The target was a DUF4258 domain-containing protein from Micrococcales, with the sequence: MPIEWTTSAGKHKVPREDVLYAIANATGSEELQGHPGETTTVYVGHPHGQTDRYIEVIVAVRPPATLTIFHAMPLTDLYRHLI

The starting antibody Fv, with its heavy chain (HC) and light chain (LC) each numbered sequentially, was: VH: QVQLTESGPGLVAPSQSLSITCTVSGFSLTRLIVHWVRQPPGKGLEWLVVIYLFGGASYNSALKSRLSISKDNSKSQVFLKMNSLQTDDTAMYYCARKRPFDYWGQGTTLTVSS VL: DIELTQSPATLSVTPGDSVSLSCRASQSVSDYLHWYQQKSHESPRLLIKYATTLESGIPSRFSGSGSGTDFTLSINSVETEDFGMYFCQQAYSSTVTFGGGTKLEIK

Backbone model:
């Protein structure tokens, strides 16, 4: 599945490897309101093994096979319930 | 209503393997994670393992070589396997949901005895 | 792993007494410290999350304080249903750990 990265996904300088690790090893997720025709989800997870840090990552999936990552940053209080 | 229910063999001989199942309802395993915790009789709580949304896991470091975890999201089941059982693995085994653990199962007792 | 040390191991009190239970972490866990109650023959029950936030349905006589490494669970005017075990838990790291527990028992 091709992964698209918006400019905003890089704004907080979370390495792309850490973003992908956090999605793959997410501790929680929540569906968010997004654009018609796509599913927008926030994932919370660790950026790599052997760390206590969490990051939040927001992705949009547009069927049949487009995944766009447009937000990645250190975990905020808004999503700490997903750890 | 959120529920977790453990099921297991009850009694197992030393050197054998444990297989126990946590069946969940009231939430989806695609959204929230499940942990395993055990408690030997008269003793404290010991965290064992968590399975993440897409099948990754983190393990208690002392037990990692003997543990494996998997799940079937469509059946709402989480599976724990522990190899090379010894008598000090005798305990109540619980599954619990997310951090903090807001819902716990009733537990299933494992006795490891000759 | 992050070690949690609970004290005292046992606390014997009369109903109506007020008590404090201590939990100390070997390194900072920020506010990712949670408290559980376990009565005889029951599963644990979440009492306090994130050091200070009372879980829904828990009586207001329970409260939590602290951050970093030093945490306290307080029970104002202990009732007979409060006797049992109390465990702290850190969920700061990817490997979860519990304290050894404090037994609250009737004097």
């Amino acid at each position: 599945m091709p992964i698209e990265w918006t400019t905003s996904a890089g704004k907080h300088k979370v390495p792309r490897e850490d973003v992908l690790y956090a999605i793959a090893n997410a501790t929680g997720s929540e569906e968010l309101q997004g654009h018609p025709g796509e599913t927008t989800t926030v994932y919370v997870g660790h950026p790599h093994g052997q760390t206590d840090r969490y990051i939040e990552v927001i992705v949009a999936v547009r069927p049949p096979a487009t995944l766009t990552i447009f937000h990645a940053m250190p975990l905020t209080d808004l999503y700490r319930h997903l750890i | 209503q959120v529920q977790l229910t453990e099921s297991g063999p009850g009694l197992v001989a030393p050197s054998q393997s444990l297989s126990i199942t946590c069946t969940v309802s009231g939430f989806s395993l695609t959204r929230l994670i499940v942990h395993w915790v055990r408690q030997p009789p008269g003793k404290g709580l010991e965290w064992l393992v968590v399975i993440y949304l897409f099948g990754g896991a983190s393990y208690n470091s002392a037990l990692k070589s003997r543990l494996s975890i998997s799940k079937d999201n469509s059946k709402s089941q989480v599976f724990l396997k522990m190899n090379s059982l010894q008598t000090d693995d005798t305990a109540m085994y619980y599954c619990a949901r997310k951090r903090p653990f807001d819902y716990w199962g009733q537990g299933t007792t494992l006795t490891v005895s000759s | 792993d992050i070690e949690l040390t609970q004290s005292p191991a046992t606390l014997s009190v009369t109903p109506g007494d007020s008590v404090s239970l201590s939990c100390r972490a070997s390194q900072s866990v920020s506010d990712y410290l949670h408290w559980y109650q376990q009565k005889s023959h029951e599963s644990p029950r979440l009492l306090i999350k994130y050091a200070t936030t009372l879980e829904s349905g828990i009586p207001s006589r329970f409260s939590g304080s602290g951050s970093g490494t030093d945490f306290t669970l307080s029970i104002n005017s202990v009732e007979t249903e409060d006797f049992g075990m109390y465990f702290c838990q850190q969920a700061y790291s990817s490997t979860v750990t519990f304290g050894g527990g404090t037994k609250l028992e009737i004097k």

All structures and binding outcomes here were computed, not measured.

For the HC R99V design, the predicted strength of binding shrank. In CDR-H3, R99 had hydrogen-bonded to the target's Y54 and rested against I83, its last residue. Valine is short and has no side-chain hydrogen-bond donor, so it probably could not span those two residues. The variant could not be placed reliably, and the starting design remained the incumbent, the best so far.

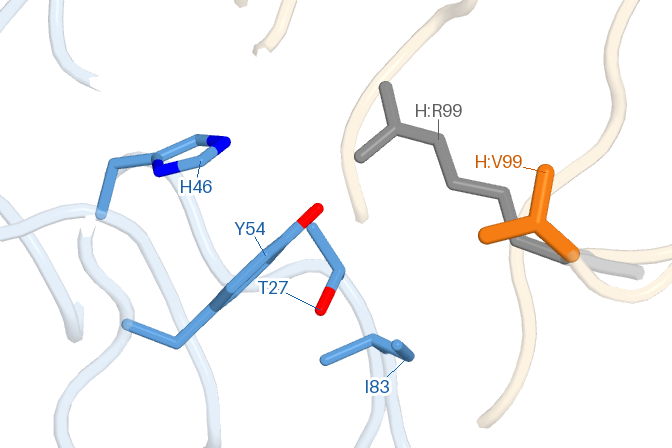
HC R99V near target T27, H46, Y54 and I83, with the old side chain gray, the new one orange and the target's residues blue. Only one of the repeated predictions is pictured each time, with dashes for its possible hydrogen bonds; the text counts only contacts that most of the models share.

The HC L53G design, set against the incumbent, was a weaker predicted binder and was dropped. L53, in CDR-H2, had made a backbone hydrogen bond with the target's A26 and lain along A26 to S29, where a loop runs into a strand. Glycine removes that nonpolar cover and loosens the backbone, and either change might explain why no dependable pose emerged.

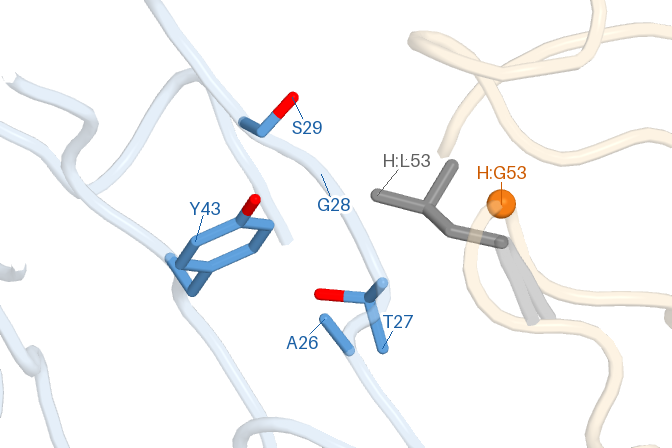
HC L53G, laid onto the earlier design's pose, beside target A26 to S29 and Y43.

Next came HC F54Y, which appeared to impair modelled binding and was set aside. This CDR-H2 phenylalanine had nestled against the target's helical I23 and A24 and the strand residue Y43. Tyrosine adds only a hydroxyl, which may have lacked room or a partner in this largely nonpolar patch, though the pose was too uncertain to tell.

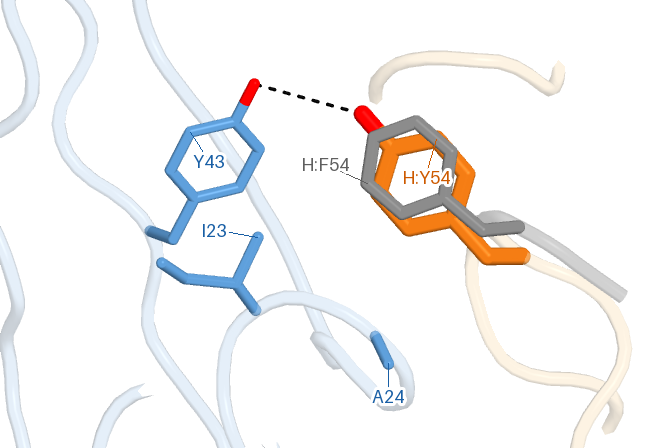
HC F54Y beside target I23, A24 and Y43.

For the design combining HC F54R, LC D31N and LC S94T, predicted binding weakened, and the incumbent stood. Arginine put a charge where F54 had met the nonpolar patch. Asparagine removed the charge behind the salt bridge from LC D31, in CDR-L1, to the target's R80. Threonine added a methyl where S94, in CDR-L3, had touched the target's H46. No clear pose formed, and the blame could not be divided.

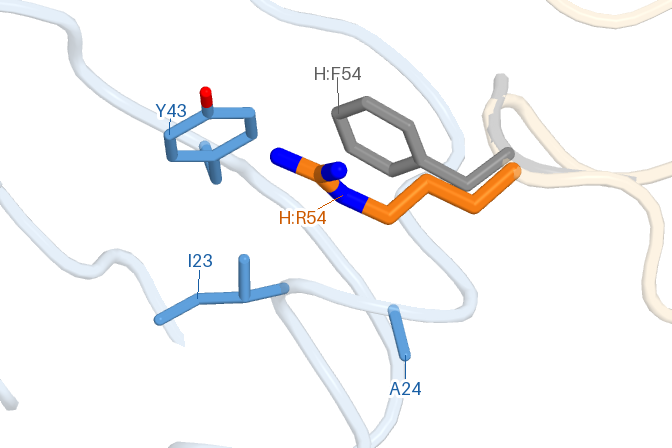
HC F54R beside target I23, A24 and Y43.

The LC S93H design was predicted to bind more strongly than the incumbent, and replaced it. In CDR-L3, serine had only grazed the target's loop residues D52 and Y54. The larger histidine also reached toward H46 and T51, but its contacts were just as faint, so they did not really explain the gain.

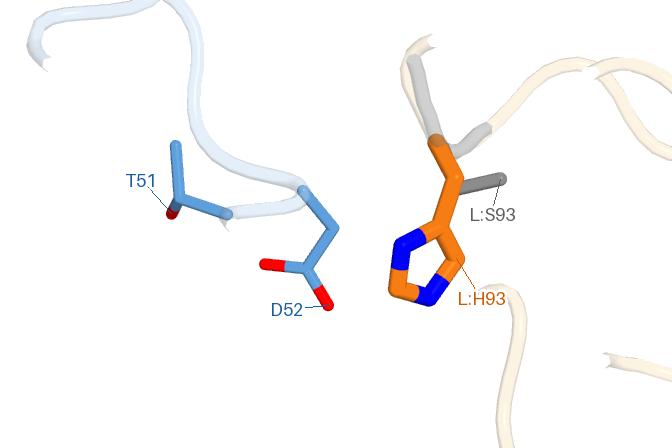
LC S93H beside target T51 and D52.

The following design carried LC Y50L, which appeared to impair modelled binding severely and was discarded. Y50, in CDR-L2, had hydrogen-bonded to the backbone of the target's helical R80 while leaning on R80 and I83. Leucine offers neither a hydroxyl nor a flat ring, and the lack of a trustworthy pose suggested that one or both mattered.

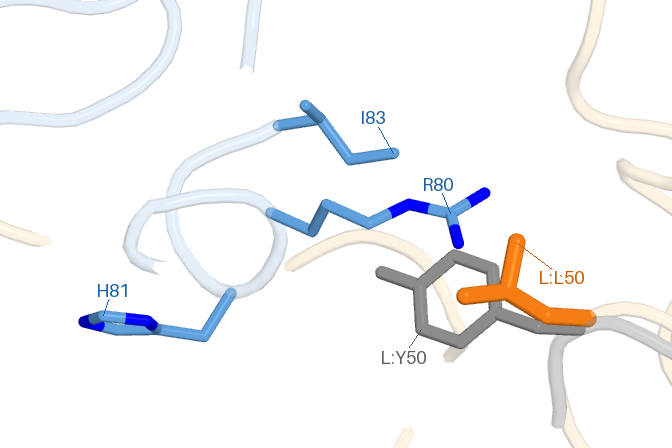
LC Y50L, laid onto the earlier design's pose, beside target R80, H81 and I83.

For the LC Y92G design, the predicted strength of binding grew sharply, and it became the incumbent, with LC H93 retained. The CDR-L3 tyrosine had pressed against the target's D52. Glycine instead used its backbone to hydrogen-bond to the target's Y54, and HC R99 gained a hydrogen bond to the target's H46. Removing the side chain plausibly let the loop settle closer: a residue can touch the target and still be in the way.

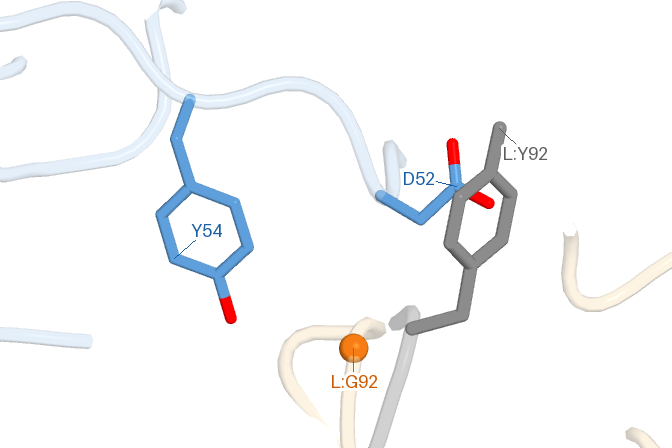
LC Y92G beside target D52 and Y54.

The design with HC F54Y, LC Y50P and LC H93S was a far weaker predicted binder than the incumbent, and was not kept. It repeated an unfavorable swap at HC 54, replaced the tyrosine that held the target's R80 with a rigid proline, and removed the histidine that by now lay against the target's Q50 and T51. Each could have contributed, and no reliable pose was available to inspect.

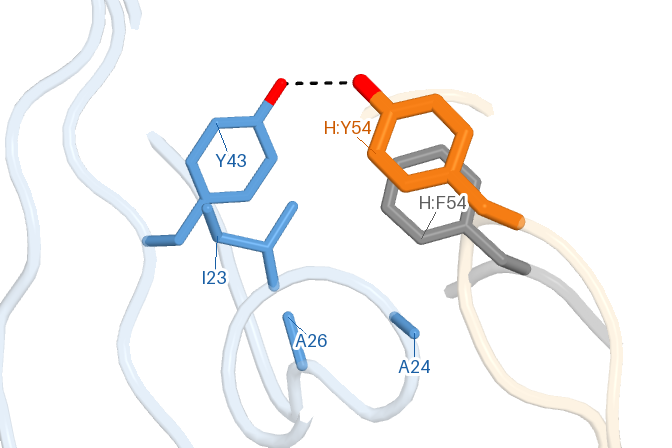
HC F54Y beside target I23, A24, A26 and Y43.

Modelled together, HC I33Y, HC R99M and LC G92Q appeared to impair binding greatly, leaving the incumbent in place. I33, in CDR-H1, had sat against the target's T27, where tyrosine would need more space. Methionine could not reproduce the side-chain hydrogen bonds from R99 to the target's H46 and Y54, and glutamine restored bulk at LC 92. The placement was uncertain and no single cause could be isolated.

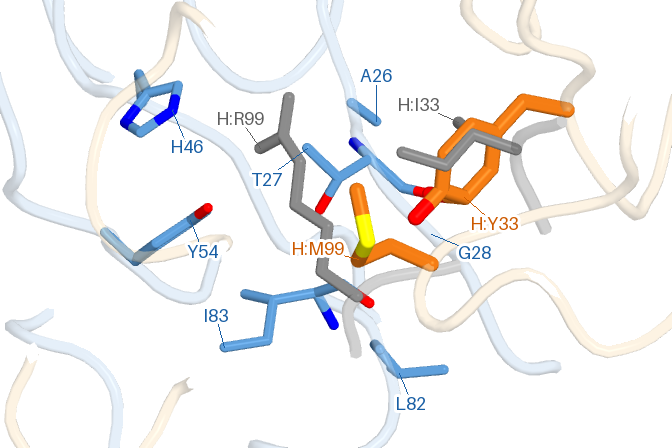
HC I33Y and R99M near target A26 to G28, H46, Y54, L82 and I83.

For the LC G92R design, predicted binding fell steeply, and glycine stayed. Arginine formed a salt bridge with the target's D52, but the backbone bond to Y54 vanished. Elsewhere, HC L53 left the target's T27 and S29 for Y43, and HC K98 lost touch with the target's H81. The long side chain seemed to have shifted the whole fit, at a cost the attractive charge pair could not repay.

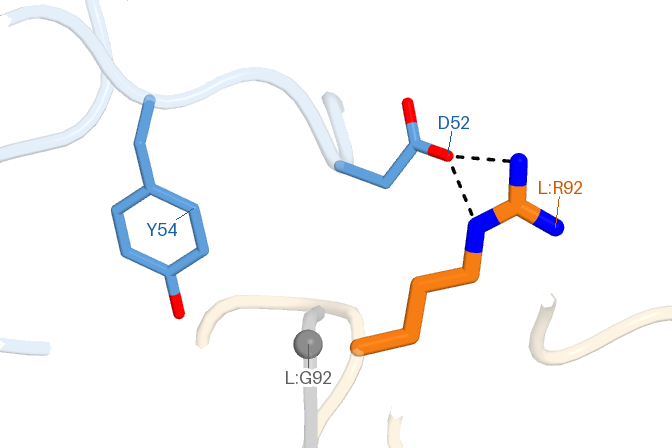
LC G92R beside target D52 and Y54.

The LC H93Y design was predicted to bind about as well as the incumbent, and did not displace it. Tyrosine kept histidine's contacts with the target's Q50 and T51 and extended to D52, which also gained a hydrogen bond from LC S30 in CDR-L1. However, HC R99 lost its bond to the target's H46, so gains and losses may have cancelled.

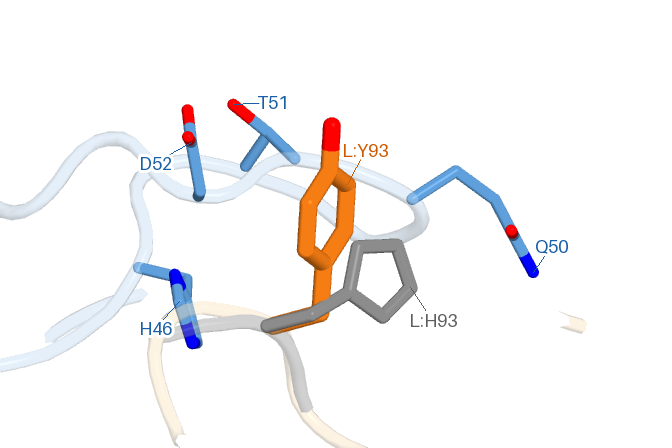
LC H93Y beside target H46, Q50, T51 and D52.

The next model held HC R31I, HC R99I and LC S30V, which appeared to weaken binding drastically and were not carried forward. R31, in CDR-H1, had hydrogen-bonded to the backbone of the target's S29, R99 had engaged H46, Y54 and I83, and LC S30 had brushed the target's D52. All became branched nonpolar residues, and no credible pose remained. Losing R99 had been unfavorable before, but the other swaps may have added to the drop.

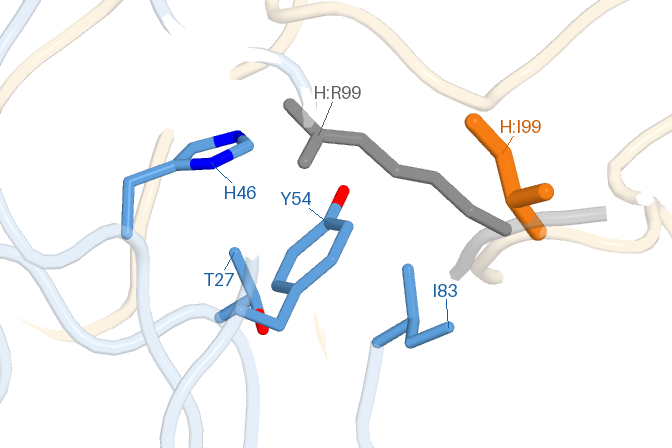
HC R99I near target T27, H46, Y54 and I83.

For the HC Y52L design, the predicted strength of binding persisted, and the incumbent was unchanged. The CDR-H2 tyrosine had covered the target's N25 and T27, whereas the smaller leucine reached only N25. HC R31 picked up a salt bridge with the target's E31, while HC R99 lost its bond to H46. An aromatic ring seemed dispensable here.

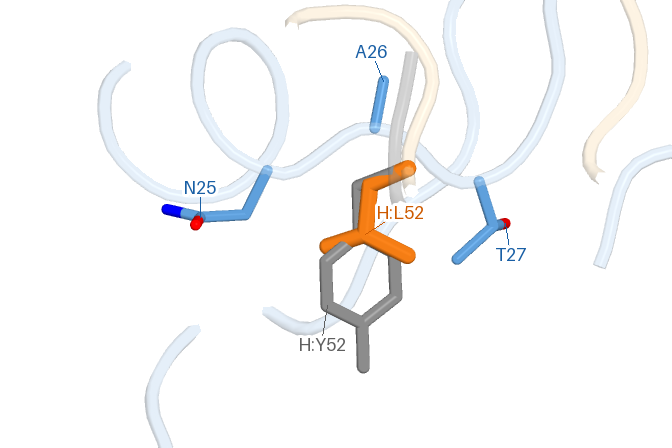
HC Y52L beside target N25, A26 and T27.

The design joining HC R31N, HC Y52L and LC H93Y was a stronger predicted binder than the incumbent, and took over. N31 kept the bonds to the backbone of the target's S29, nestled against that residue, and added hydrogen bonds to the S29 and E31 side chains. A short amide, able both to donate and to accept, suits such a polar strand.

HC L52 and LC Y93 sat as they had separately, and LC S30 again bonded to the target's D52. HC R99 lost its bond to H46, and HC K98 and LC Y50 eased off the target's H81 and I83, respectively. Since the other two swaps had each been neutral, N31 was a plausible contributor, but it was never tested alone.

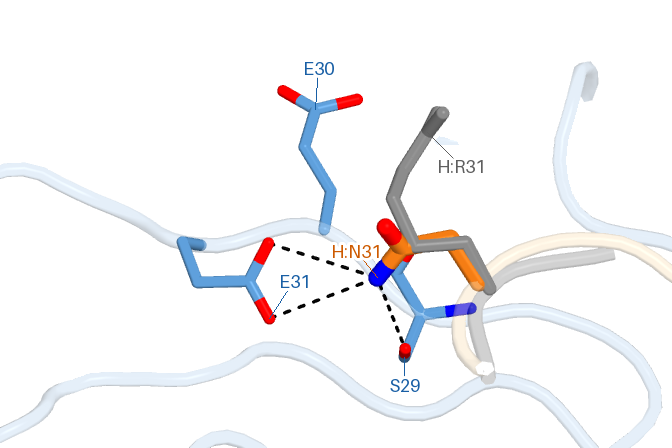
HC R31N beside target S29, E30 and E31.

In the next design, HC N31Y, LC S28F and LC G92Y appeared to impair modelled binding heavily, and were rejected. HC Y31 kept the backbone pairing with the target's S29 but lost asparagine's other hydrogen bonds. LC F28 found no steady contact, where serine had skimmed the target's D52. LC Y92 bonded to D52 but gave up glycine's backbone bonds, which by then reached the target's H46 as well as Y54. LC S30 and Y32 also lost D52, suggesting that bulk at 92 had displaced its neighbors, although the swaps were not separated.

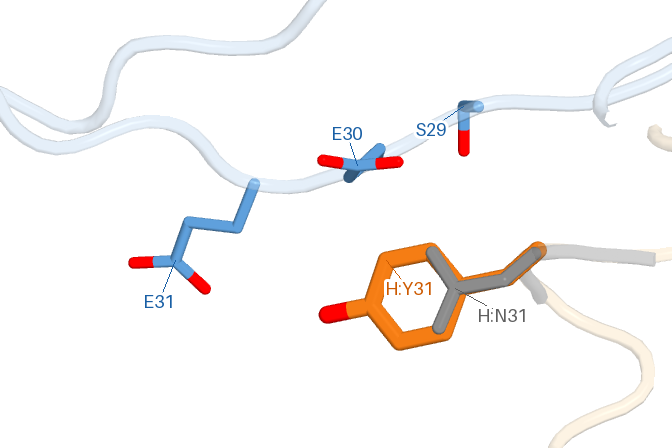
HC N31Y beside target S29, E30 and E31.

For the design with HC I33A, HC L53I and LC Y93S, predicted binding shrank markedly, and the incumbent held. A33 traded side-chain contact with the target's T27 for a backbone bond. I53, which branches closer to the backbone than leucine, reached the target's Y43 but lost T27, S29 and the hydrogen bond to A26. LC S93 only grazed the loop that tyrosine had covered. Despite some new contacts elsewhere, HC N31, LC S30 and LC G92 all lost hydrogen bonds, hinting at a generally poorer fit.

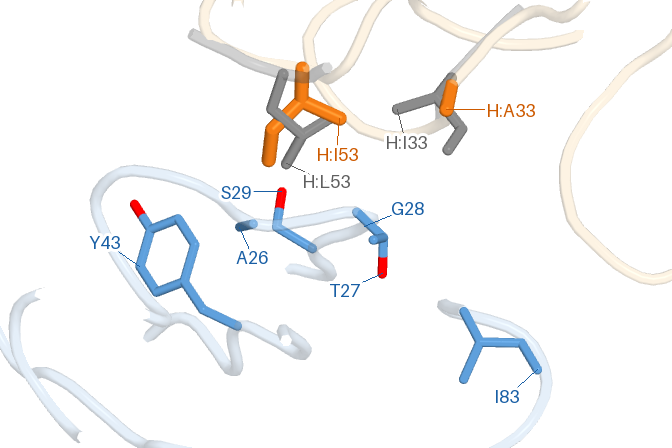
HC L53I and I33A near target A26 to S29, Y43 and I83.

The HC R99E design was a much weaker predicted binder than the incumbent, and was dropped. R99 had hydrogen-bonded to the target's Y54 and held I83 through both backbone and side chain. Glutamate is shorter and oppositely charged, and gave no convincing pose. As with valine, the likely problem was the loss of a long hydrogen-bond donor.

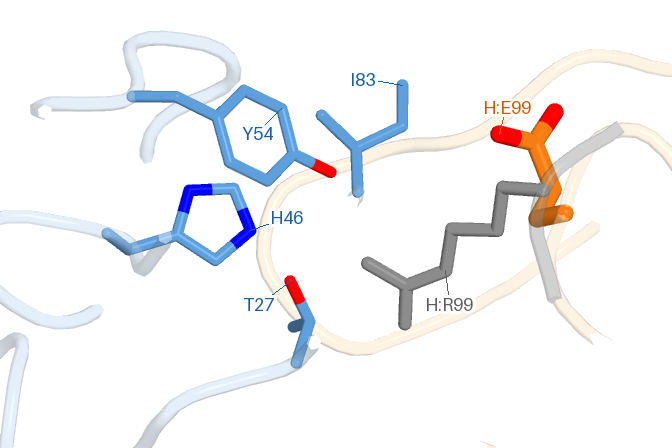
HC R99E, laid onto the earlier design's pose, near target T27, H46, Y54 and I83.

Modelling HC L53V, LC D31S and LC G92F together suggested badly impaired binding, so the incumbent stayed. Valine shortened the side chain lying along the target's A26 to S29, serine removed the charge paired with the target's R80, and phenylalanine filled the space glycine had left near the target's H46 and Y54. With no settled pose, their shares of the loss were unknown.

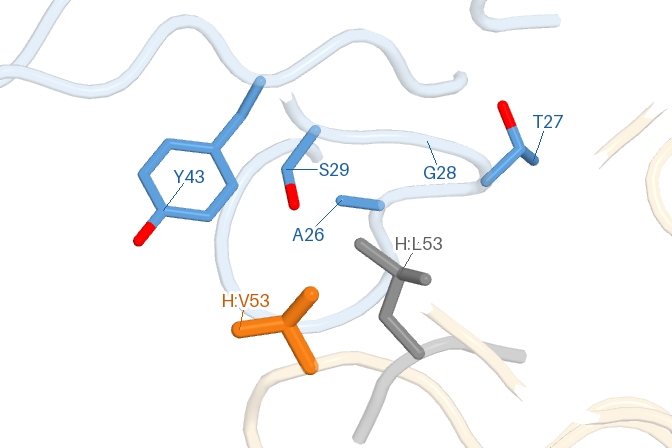
HC L53V beside target A26 to S29 and Y43.

The best design overall carried HC R31N, HC Y52L, LC Y92G and LC S93Y. It had a confidently modelled interface and was predicted to bind far more strongly than the start. Its sequence was: VH: QVQLTESGPGLVAPSQSLSITCTVSGFSLTNLIVHWVRQPPGKGLEWLVVILLFGGASYNSALKSRLSISKDNSKSQVFLKMNSLQTDDTAMYYCARKRPFDYWGQGTTLTVSS VL: DIELTQSPATLSVTPGDSVSLSCRASQSVSDYLHWYQQKSHESPRLLIKYATTLESGIPSRFSGSGSGTDFTLSINSVETEDFGMYFCQQAGYSTVTFGGGTKLEIK

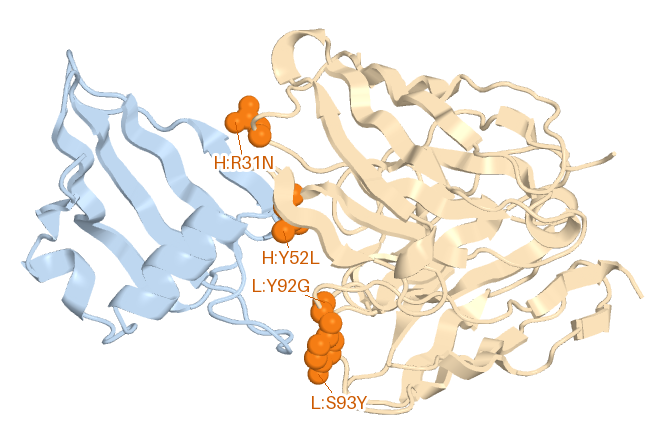
The final complex, with the target pale blue, the binder pale orange and side chains that differ from the start as orange spheres.

On the heavy chain, the predictions favored leucine at 53 along the target's A26 to S29, phenylalanine at 54 against I23 and Y43, and arginine at 99 reaching Y54 and I83. Asparagine at HC 31 suited the target's S29 and E31, and isoleucine at HC 33 covered T27, though neither was tested alone. HC 52 accepted leucine or tyrosine.

On the light chain, they favored tyrosine at 50 against the target's R80, a ring at 93 over Q50 and T51, and above all glycine at 92, whose backbone could bond to H46 and Y54. The salt bridge from LC D31 to R80 also looked worth keeping, although it was only removed alongside other swaps.

The predictions argued against replacing HC R99 or LC Y50, shrinking HC L53, adding polarity at HC 54, and putting a large side chain at LC 92, even one that paired with the target's D52.